An arginine on an exposed strand marked the middle of the binding site on the target, a methyltransferase from Actinomycetes. The starting design, a 66-residue minibinder, paired a strand with that one and laid a helix on either side. All structures and effects described here were computed by a predictive model, not measured.

Target sequence: MTNEGSHGLSTSSTARTPEPRAPRSLWDLYCGVGGFAMHAASAQIPQVTGIEVSDQAIACAKTAAHAMGLSKDHVTFLSADATQWVRSRDVTAPDVIVVNPPRRGIGKELANWINASGVPRVIYSSCNPDSLVKDLTHLGNYTVEQARLFDMFPHTQHAEVAVLLKRRHESTL

Starting binder: MKRLTDDELVEYLFDYLAEQSRYAYIYNPETGEIIAPEEPDRSPEWERRMARKVERLLRRYKEANR

Modelled complex:
């Protein structure tokens, strides 16, 4: 498909009438039963894709989305491996990627793909600071804008850390 | 809710993660400050320990990105 069927949106006072901005989009890689993805779809993100390897979790997510009245056109849940799914795509990356991986992290392949993707913002929720740090070494095009600690298990050493990553803007001059 | 900008929406979603935990603490990596919940059930020693863990995490990240 080409962009011939679309008109570029030109900023400000140009004479051209640009195309409407594409709908906001989000990928929730490792979405589990889809709680975060469904919240995002309900907020102001009309195109949400949830990826999770567990068929059972995806079935739960679809049932919950239906019960909430969320359209299949707006939120899609797929049972797949996150790394293989992003690499098999030939489409524009989303406005936001969310990852909430298991203890081993997202791995080098997926991290490198995200780093090259041009996605403006990434939310990485981690149950393992060590794998988070390893994965971040492959995300050099991003800076950590915020970090949050969640105390999921009071009176233990366990904590979840979420980081908000923003894509760097480099001056080439 | 009213229409958010892209930055506001992403921050809203990121803040929503904190609502998944009753005891979410906010760490500012530029100042090192921890903002506790209004009604924390954690001691100041616990907060300092968590701040050091997050600071160590972010320092390793900065070193890896040099």
């Amino acid at each position: 498909m080409t962009n011939e069927g679309s008109h570029g949106l030109s900023t400000s006072s140009t004479a051209r009438t640009p195309e409407p901005r594409a709908p906001r989009s989000l990928w929730d890689l490792y979405c589990g039963v889809g709680g975060f993805a469904m919240h995002a779809a309900s907020a102001q993100i009309p195109q949400v894709t949830g990826i999770e390897v567990s068929d059972q979790a995806i079935a739960c997510a679809k049932t919950a989305a239906h019960a909430m009245g969320l359209s299949k056109d707006h939120v899609t849940f797929l049972s797949a491996d996150a790394t293989q799914w992003v690499r098999s795509r030939d489409v524009t990356a989303p406005d936001v990627i969310v990852v909430n991986p298991p203890r081993r992290g997202i791995g080098k392949e997926l991290a490198n793909w995200i780093n090259a993707s041009g996605v403006p913002r990434v939310i990485y929720s981690s149950c393992n600071p060590d794998s988070l740090v390893k994965d971040l070494t492959h995300l050099g095009n991003y800076t950590v804008e915020q970090a949050r600690l969640f105390d999921m298990f009071p009176h233990t050493q366990h904590a979840e850390v979420a980081v908000l990553l923003k894509r760097r803007h480099e001056s080439t001059l | 809710m009213k229409r958010l900008t892209d930055d506001e929406l992403v921050e809203y979603l990121f803040d929503y993660l904190a609502e998944q935990s009753r005891y979410a603490y906010i760490y500012n990596p530029e100042t090192g400050e921890i903002i506790a919940p209004e009604e924390p059930d954690r001691s100041p020693e616990w907060e300092r320990r968590m701040a050091r863990k997050v600071e160590r995490l972010l320092r390793r990240y900065k070193e890896a990105n040099r």

Each variant carried edits to the reference, the best binder up to that point.

Asp7 to Arg with Glu11 to Asp likely diminished binding, according to the model. In the binder's first helix, Asp7 had formed a salt bridge with target Arg121, while Glu11 only grazed target Gln146. The variant could not be placed reliably, so repulsion between the arginines remained a guess.

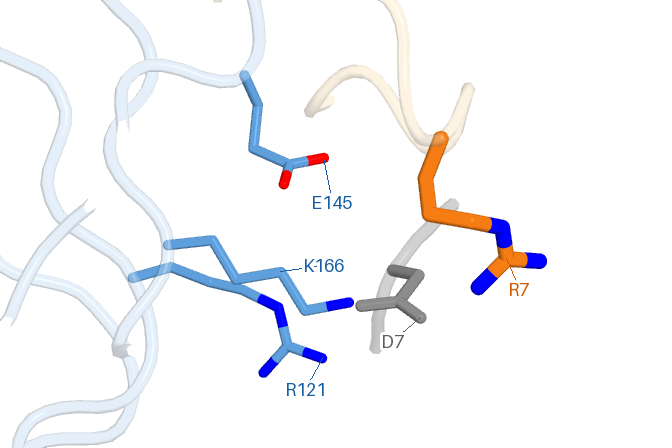
Asp7 to Arg near target Arg121, Glu145 and Lys166, with the old side chain gray, the new one orange and target residues blue. Here and below, any dashes link polar atoms that lie close in one sampled model; the text goes by what most predictions agree on, which may be fewer bonds.

Relative to the reference, Val10 to Ala, Tyr16 to Phe and Tyr25 to Phe seemed to disfavor the predicted complex. Val10 had rested against target Arg121 and Leu164, Tyr16 against target Phe36 and His39, and Tyr25 had paired backbones with target Leu149. Alanine may have left a gap, but no dependable pose emerged to show it.

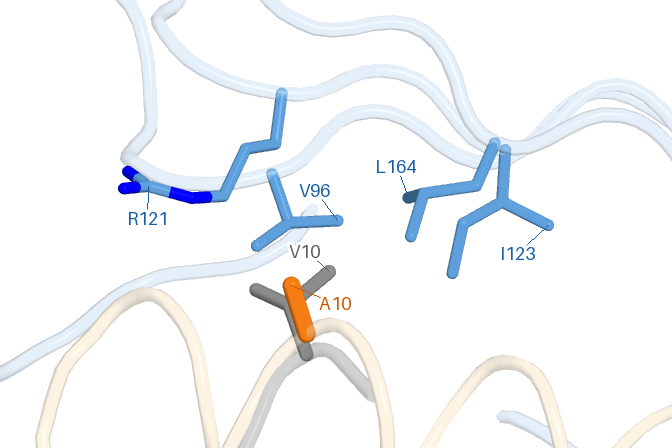
Val10 to Ala among target Val96, Arg121, Ile123 and Leu164.

Given Ala24 to Glu and Met50 to Leu, the model expected essentially unaltered binding, and the reference stayed. Ala24, on the binder's pairing strand, had touched target Phe150, and Met50, in the second helix, target Leu149 and Ala159. Neither replacement found a stable partner, and the contacts did not explain why this cost so little.

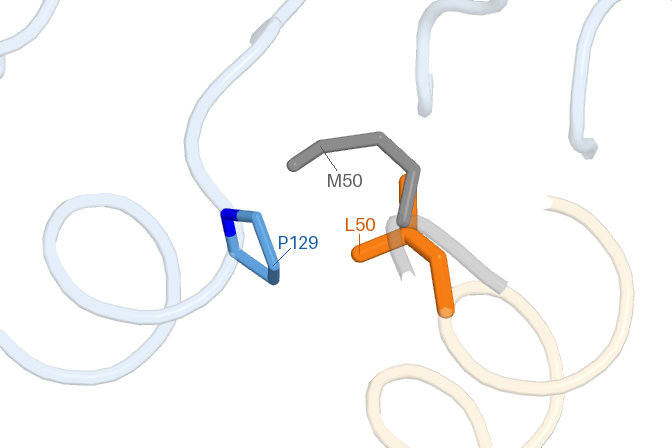
Met50 to Leu beside target Pro129.

Ala24 to Glu, Pro29 to Val and Met50 to Leu amounted to a predicted improvement, and all were carried forward. Loop residue Pro29 had only brushed the target, whereas Val29 lay against target Val144 and made a backbone hydrogen bond with target Glu145. Glu24 now formed a salt bridge with target Arg148, and Leu50 met target Pro129 and Leu149. Only Val29 distinguished this variant from the previous one, so it earned the credit in this background, probably because valine offers the backbone NH that proline lacks.

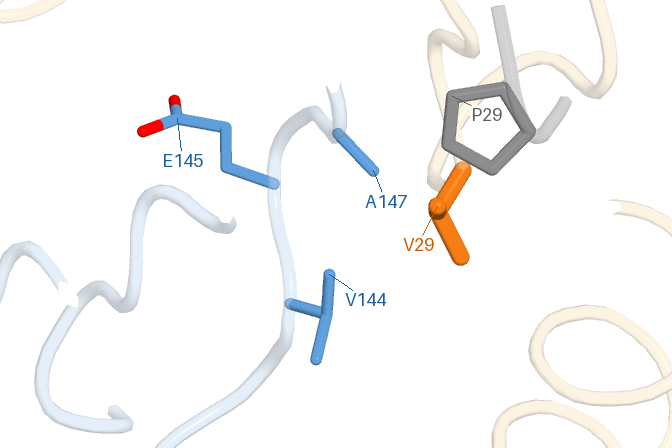
Pro29 to Val alongside target Val144, Glu145 and Ala147.

From what the model said, Ser21 to Arg with Asn65 to Asp likely weakened binding greatly. Ser21 had sat against target Phe150; the longer arginine reached target Asn100, Ser125 and Glu160. Asp65 turned a backbone hydrogen bond with target Arg168 into a salt bridge. However, the binder shifted and its Trp46 lost its packing, which may have outweighed the new polar contacts.

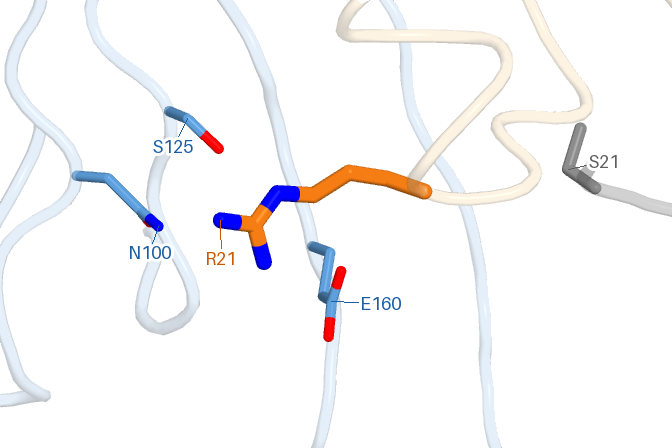
Ser21 to Arg with target Asn100, Ser125 and Glu160.

Against the reference, Leu17 to Phe, Glu24 to Asp and Leu50 to Lys appeared to strongly disfavor the modelled complex. No trustworthy pose resulted, and each edit was suspect. A ring at position 17 could crowd target Phe36 and Phe150, aspartate has less reach toward target Arg148, and lysine brought a charge to the nonpolar target Pro129 and Leu149.

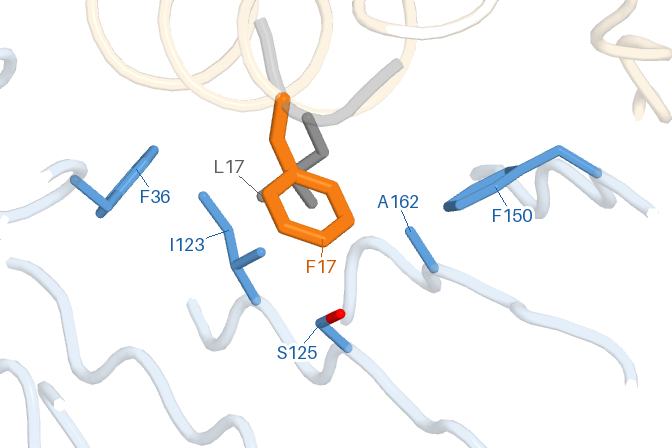
Leu17 to Phe among target Phe36, Ile123, Phe150 and Ala162.

With Leu9 to Phe, Tyr25 to Met and Glu30 to Asp, the model expected much diminished binding. Leu9 had nestled against target Arg24, Ala43 and Ile45, and Tyr25 against target Leu149, while Glu30 had no lasting partner. Phenylalanine may have been too bulky, or methionine too flexible, but the variant's placement was uncertain.

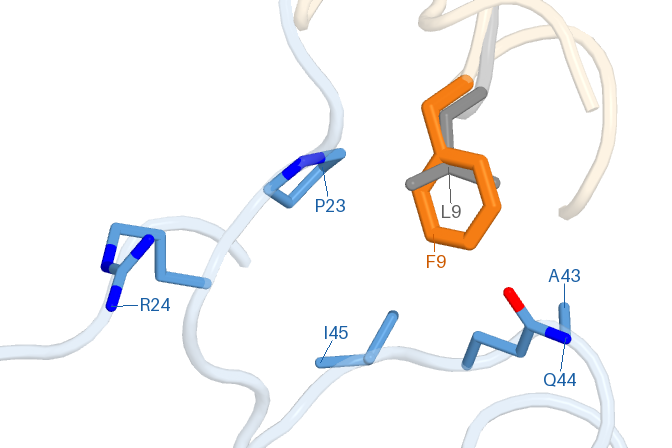
Leu9 to Phe near target Arg24, Ala43, Gln44 and Ile45.

The prediction for Tyr25 to Ala with Trp46 to Gln was a setback. Ala25 kept the backbone bond to target Leu149 but lost the ring's packing there. Trp46 had covered target Gln157, His158 and Ala159, whereas glutamine held no consistent contact. Removing both aromatic side chains presumably left less surface buried.

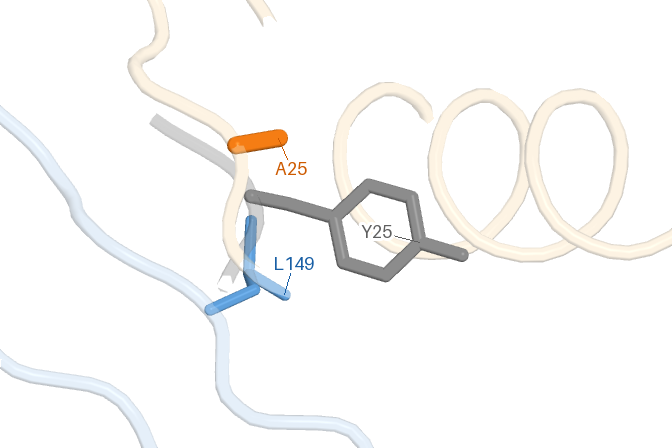
Tyr25 to Ala opposite target Leu149.

By the model's account, Lys2 to Met with Leu4 to Asn likely reduced binding sharply. Both original residues, in the binder's opening loop, had made backbone hydrogen bonds with target Gln44, and Leu4 also with target Arg24. Such bonds need not depend on the side chain, and without a reliable pose the loss went unexplained.

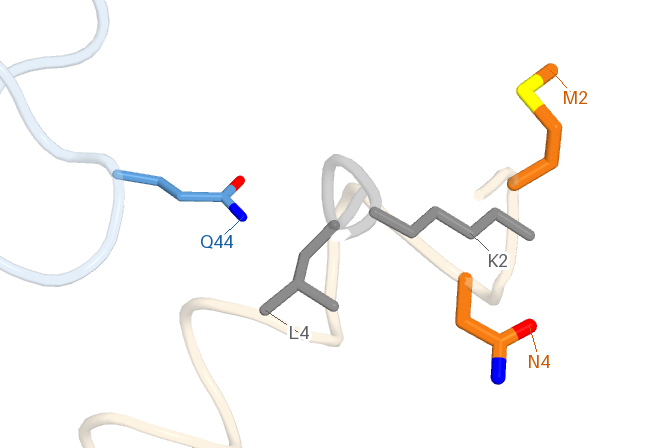
Lys2 to Met and Leu4 to Asn near target Gln44.

Compared with the reference, Tyr23 to His with Leu50 to Gln seemed to strongly favor the predicted complex, and this variant became the reference. His23 kept tyrosine's backbone pairing with target Asp151. Gln50 still leaned on target Leu149 and added a hydrogen bond to the backbone of target Gln157. Glutamine plausibly suited this border between nonpolar surface and exposed backbone, although neither edit was tested alone.

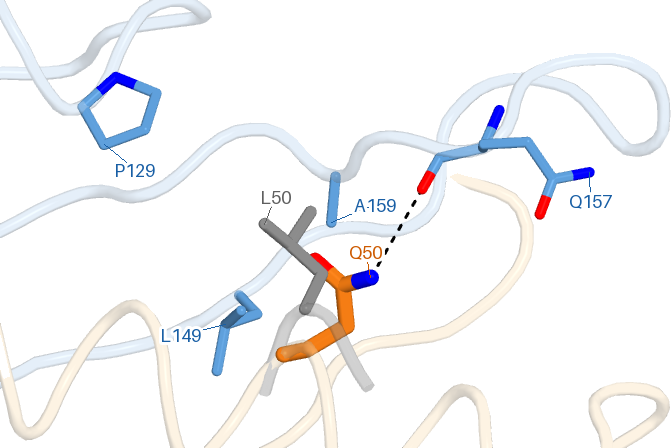
Leu50 to Gln among target Pro129, Leu149, Gln157 and Ala159.

Given Tyr16 to Leu and Arg22 to Glu, far poorer binding was expected. Leu16 still touched target Phe36 and His39. Arg22, however, had held target Asp151 by both backbone pairing and a salt bridge while lying along target Met152, Phe153 and Pro154. Glu22 kept none of this, perhaps because the aspartate repelled it.

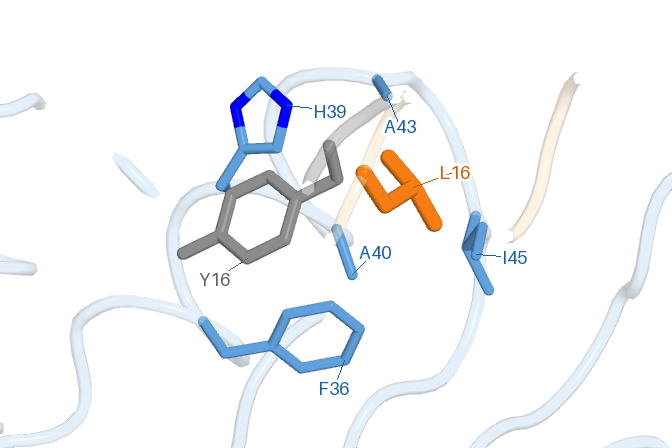
Tyr16 to Leu beside target Phe36, His39 and Ala40.

Tyr27 to Leu, Trp46 to His and Lys53 to Thr added up to a large computed setback. Leu27 still touched target Ala147 but no longer paired with its backbone. His46 scarcely reached target Asp151, where tryptophan had also engaged target Gln157 and Ala159, and Thr53 lost lysine's hydrogen bond to target His158. The binder moved, possibly because the smaller side chains supported it less well.

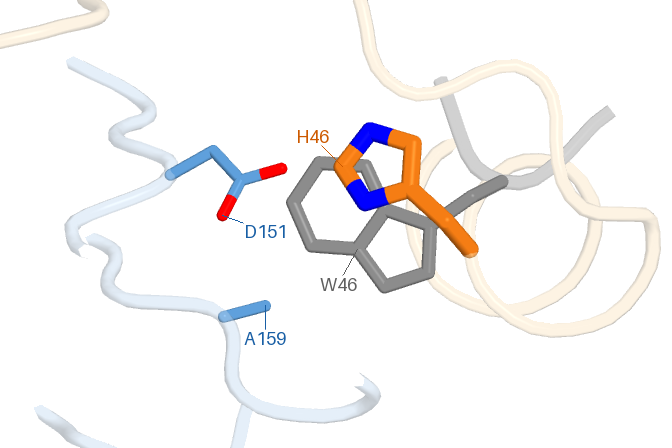
Trp46 to His near target Asp151 and Ala159.

The model indicated that Ala18 to Tyr with Arg60 to Met likely diminished binding by a wide margin. Position 18 stayed against target Phe150. In the second helix, Met60 preserved arginine's contact with target Val133 but could not form its salt bridge with target Asp130. Either the lost charge or tyrosine's bulk could have been responsible.

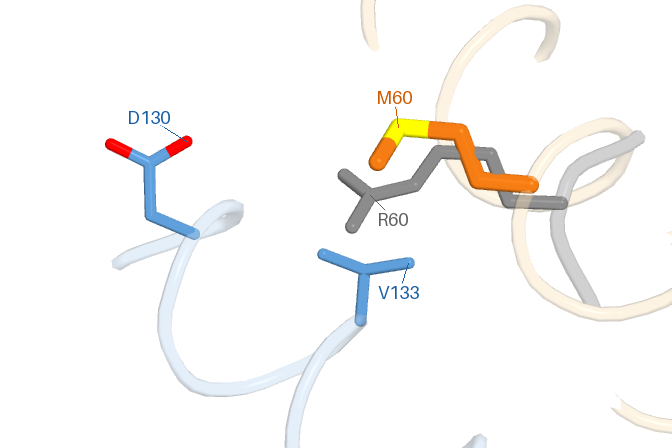
Arg60 to Met beside target Asp130 and Val133.

Relative to the reference, Glu24 to Asp with Arg60 to His seemed to heavily disfavor complex formation in the model. Asp24 retained glutamate's contacts with target Arg148 and Phe150, salt bridge included. His60 touched target Val133 but gave up the bridge to target Asp130, making it the likelier cause.

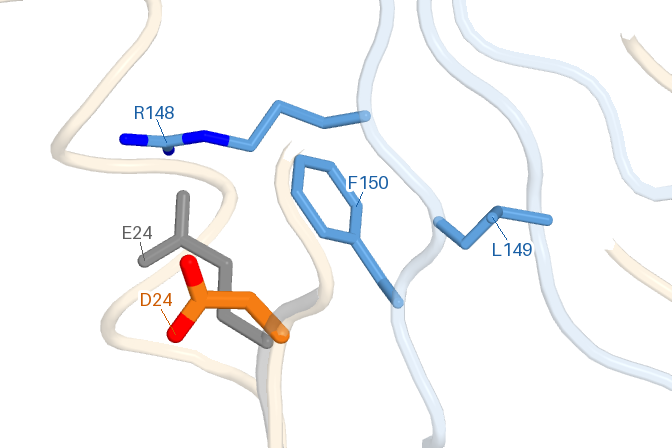
Glu24 to Asp alongside target Arg148, Leu149 and Phe150.

For Glu11 to His with Arg60 to Leu, the model expected greatly reduced binding. His11 traded a salt bridge with target Arg148 for a hydrogen bond to target Glu145 and contact with target Leu164. Leu60 lay on target Val133 and Leu136 without bridging to target Asp130, and the binder changed position. The new contacts apparently could not replace the charge pairs.

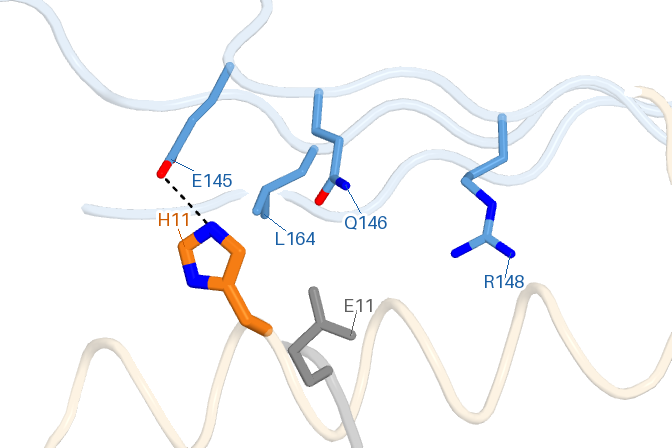
Glu11 to His among target Glu145, Gln146, Arg148 and Leu164.

The computed result for Arg22 to Lys, Ile26 to Met and Gln50 to Trp was a severe setback. Lys22 kept only the contact with target Phe153, losing target Asp151 despite its positive charge, while Met26 stayed on target Arg148. Trp50 spread over more surface, including target Pro129 and Val161, but lost the hydrogen bond to target Gln157. Specific polar contacts may have mattered more than added bulk.

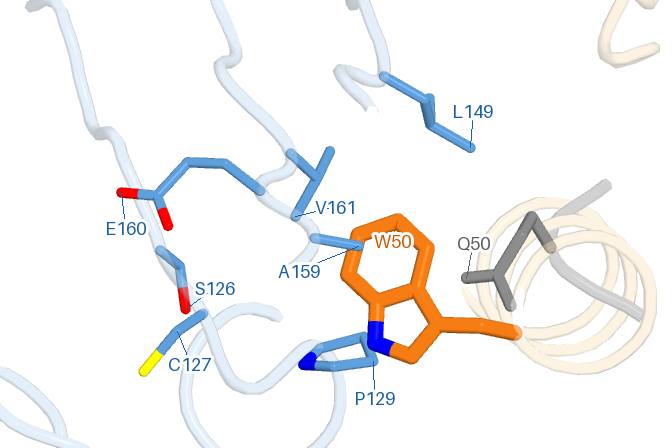
Gln50 to Trp among target Pro129, Leu149, Ala159, Glu160 and Val161.

The best design overall carried Tyr23 to His, Ala24 to Glu, Pro29 to Val and Met50 to Gln, the last by way of leucine. It was predicted to bind far better than the start, with a confidently modelled interface.

Final binder: MKRLTDDELVEYLFDYLAEQSRHEYIYNVETGEIIAPEEPDRSPEWERRQARKVERLLRRYKEANR

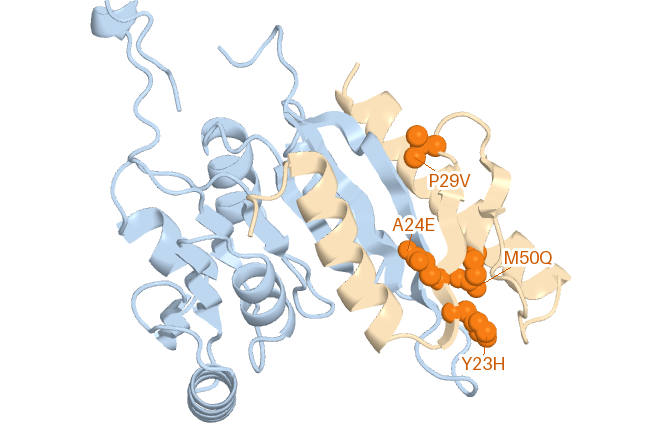
The whole final complex, with the target pale blue, the binder pale orange and side chains that differ from the start as orange spheres.

Taken together, the predictions favored a binder strand, residues 22 to 27, paired with the backbone of target Ala147, Leu149 and Asp151, followed by valine rather than proline at 29. The other preferences were less certain because edits came in groups. On that strand, the favored binder had Arg22 facing target Asp151, histidine at 23, Glu24 facing target Arg148, and tyrosines at 25 and 27.

Its first helix set Leu9, Val10, Leu13, Phe14, Tyr16 and Leu17 on the nonpolar surface around target Phe36, Ile45, Phe150 and Leu164, with acidic residues toward the target's arginines. Its second helix offered a large aromatic at 46, a neutral hydrogen-bonding side chain at 50, and Arg60 for target Asp130. The predictions went against variants that reversed or removed the paired charges, trimmed the interface aromatics, altered the opening loop, or put bulkier side chains at binder positions 9, 17, 18, 21 or 50.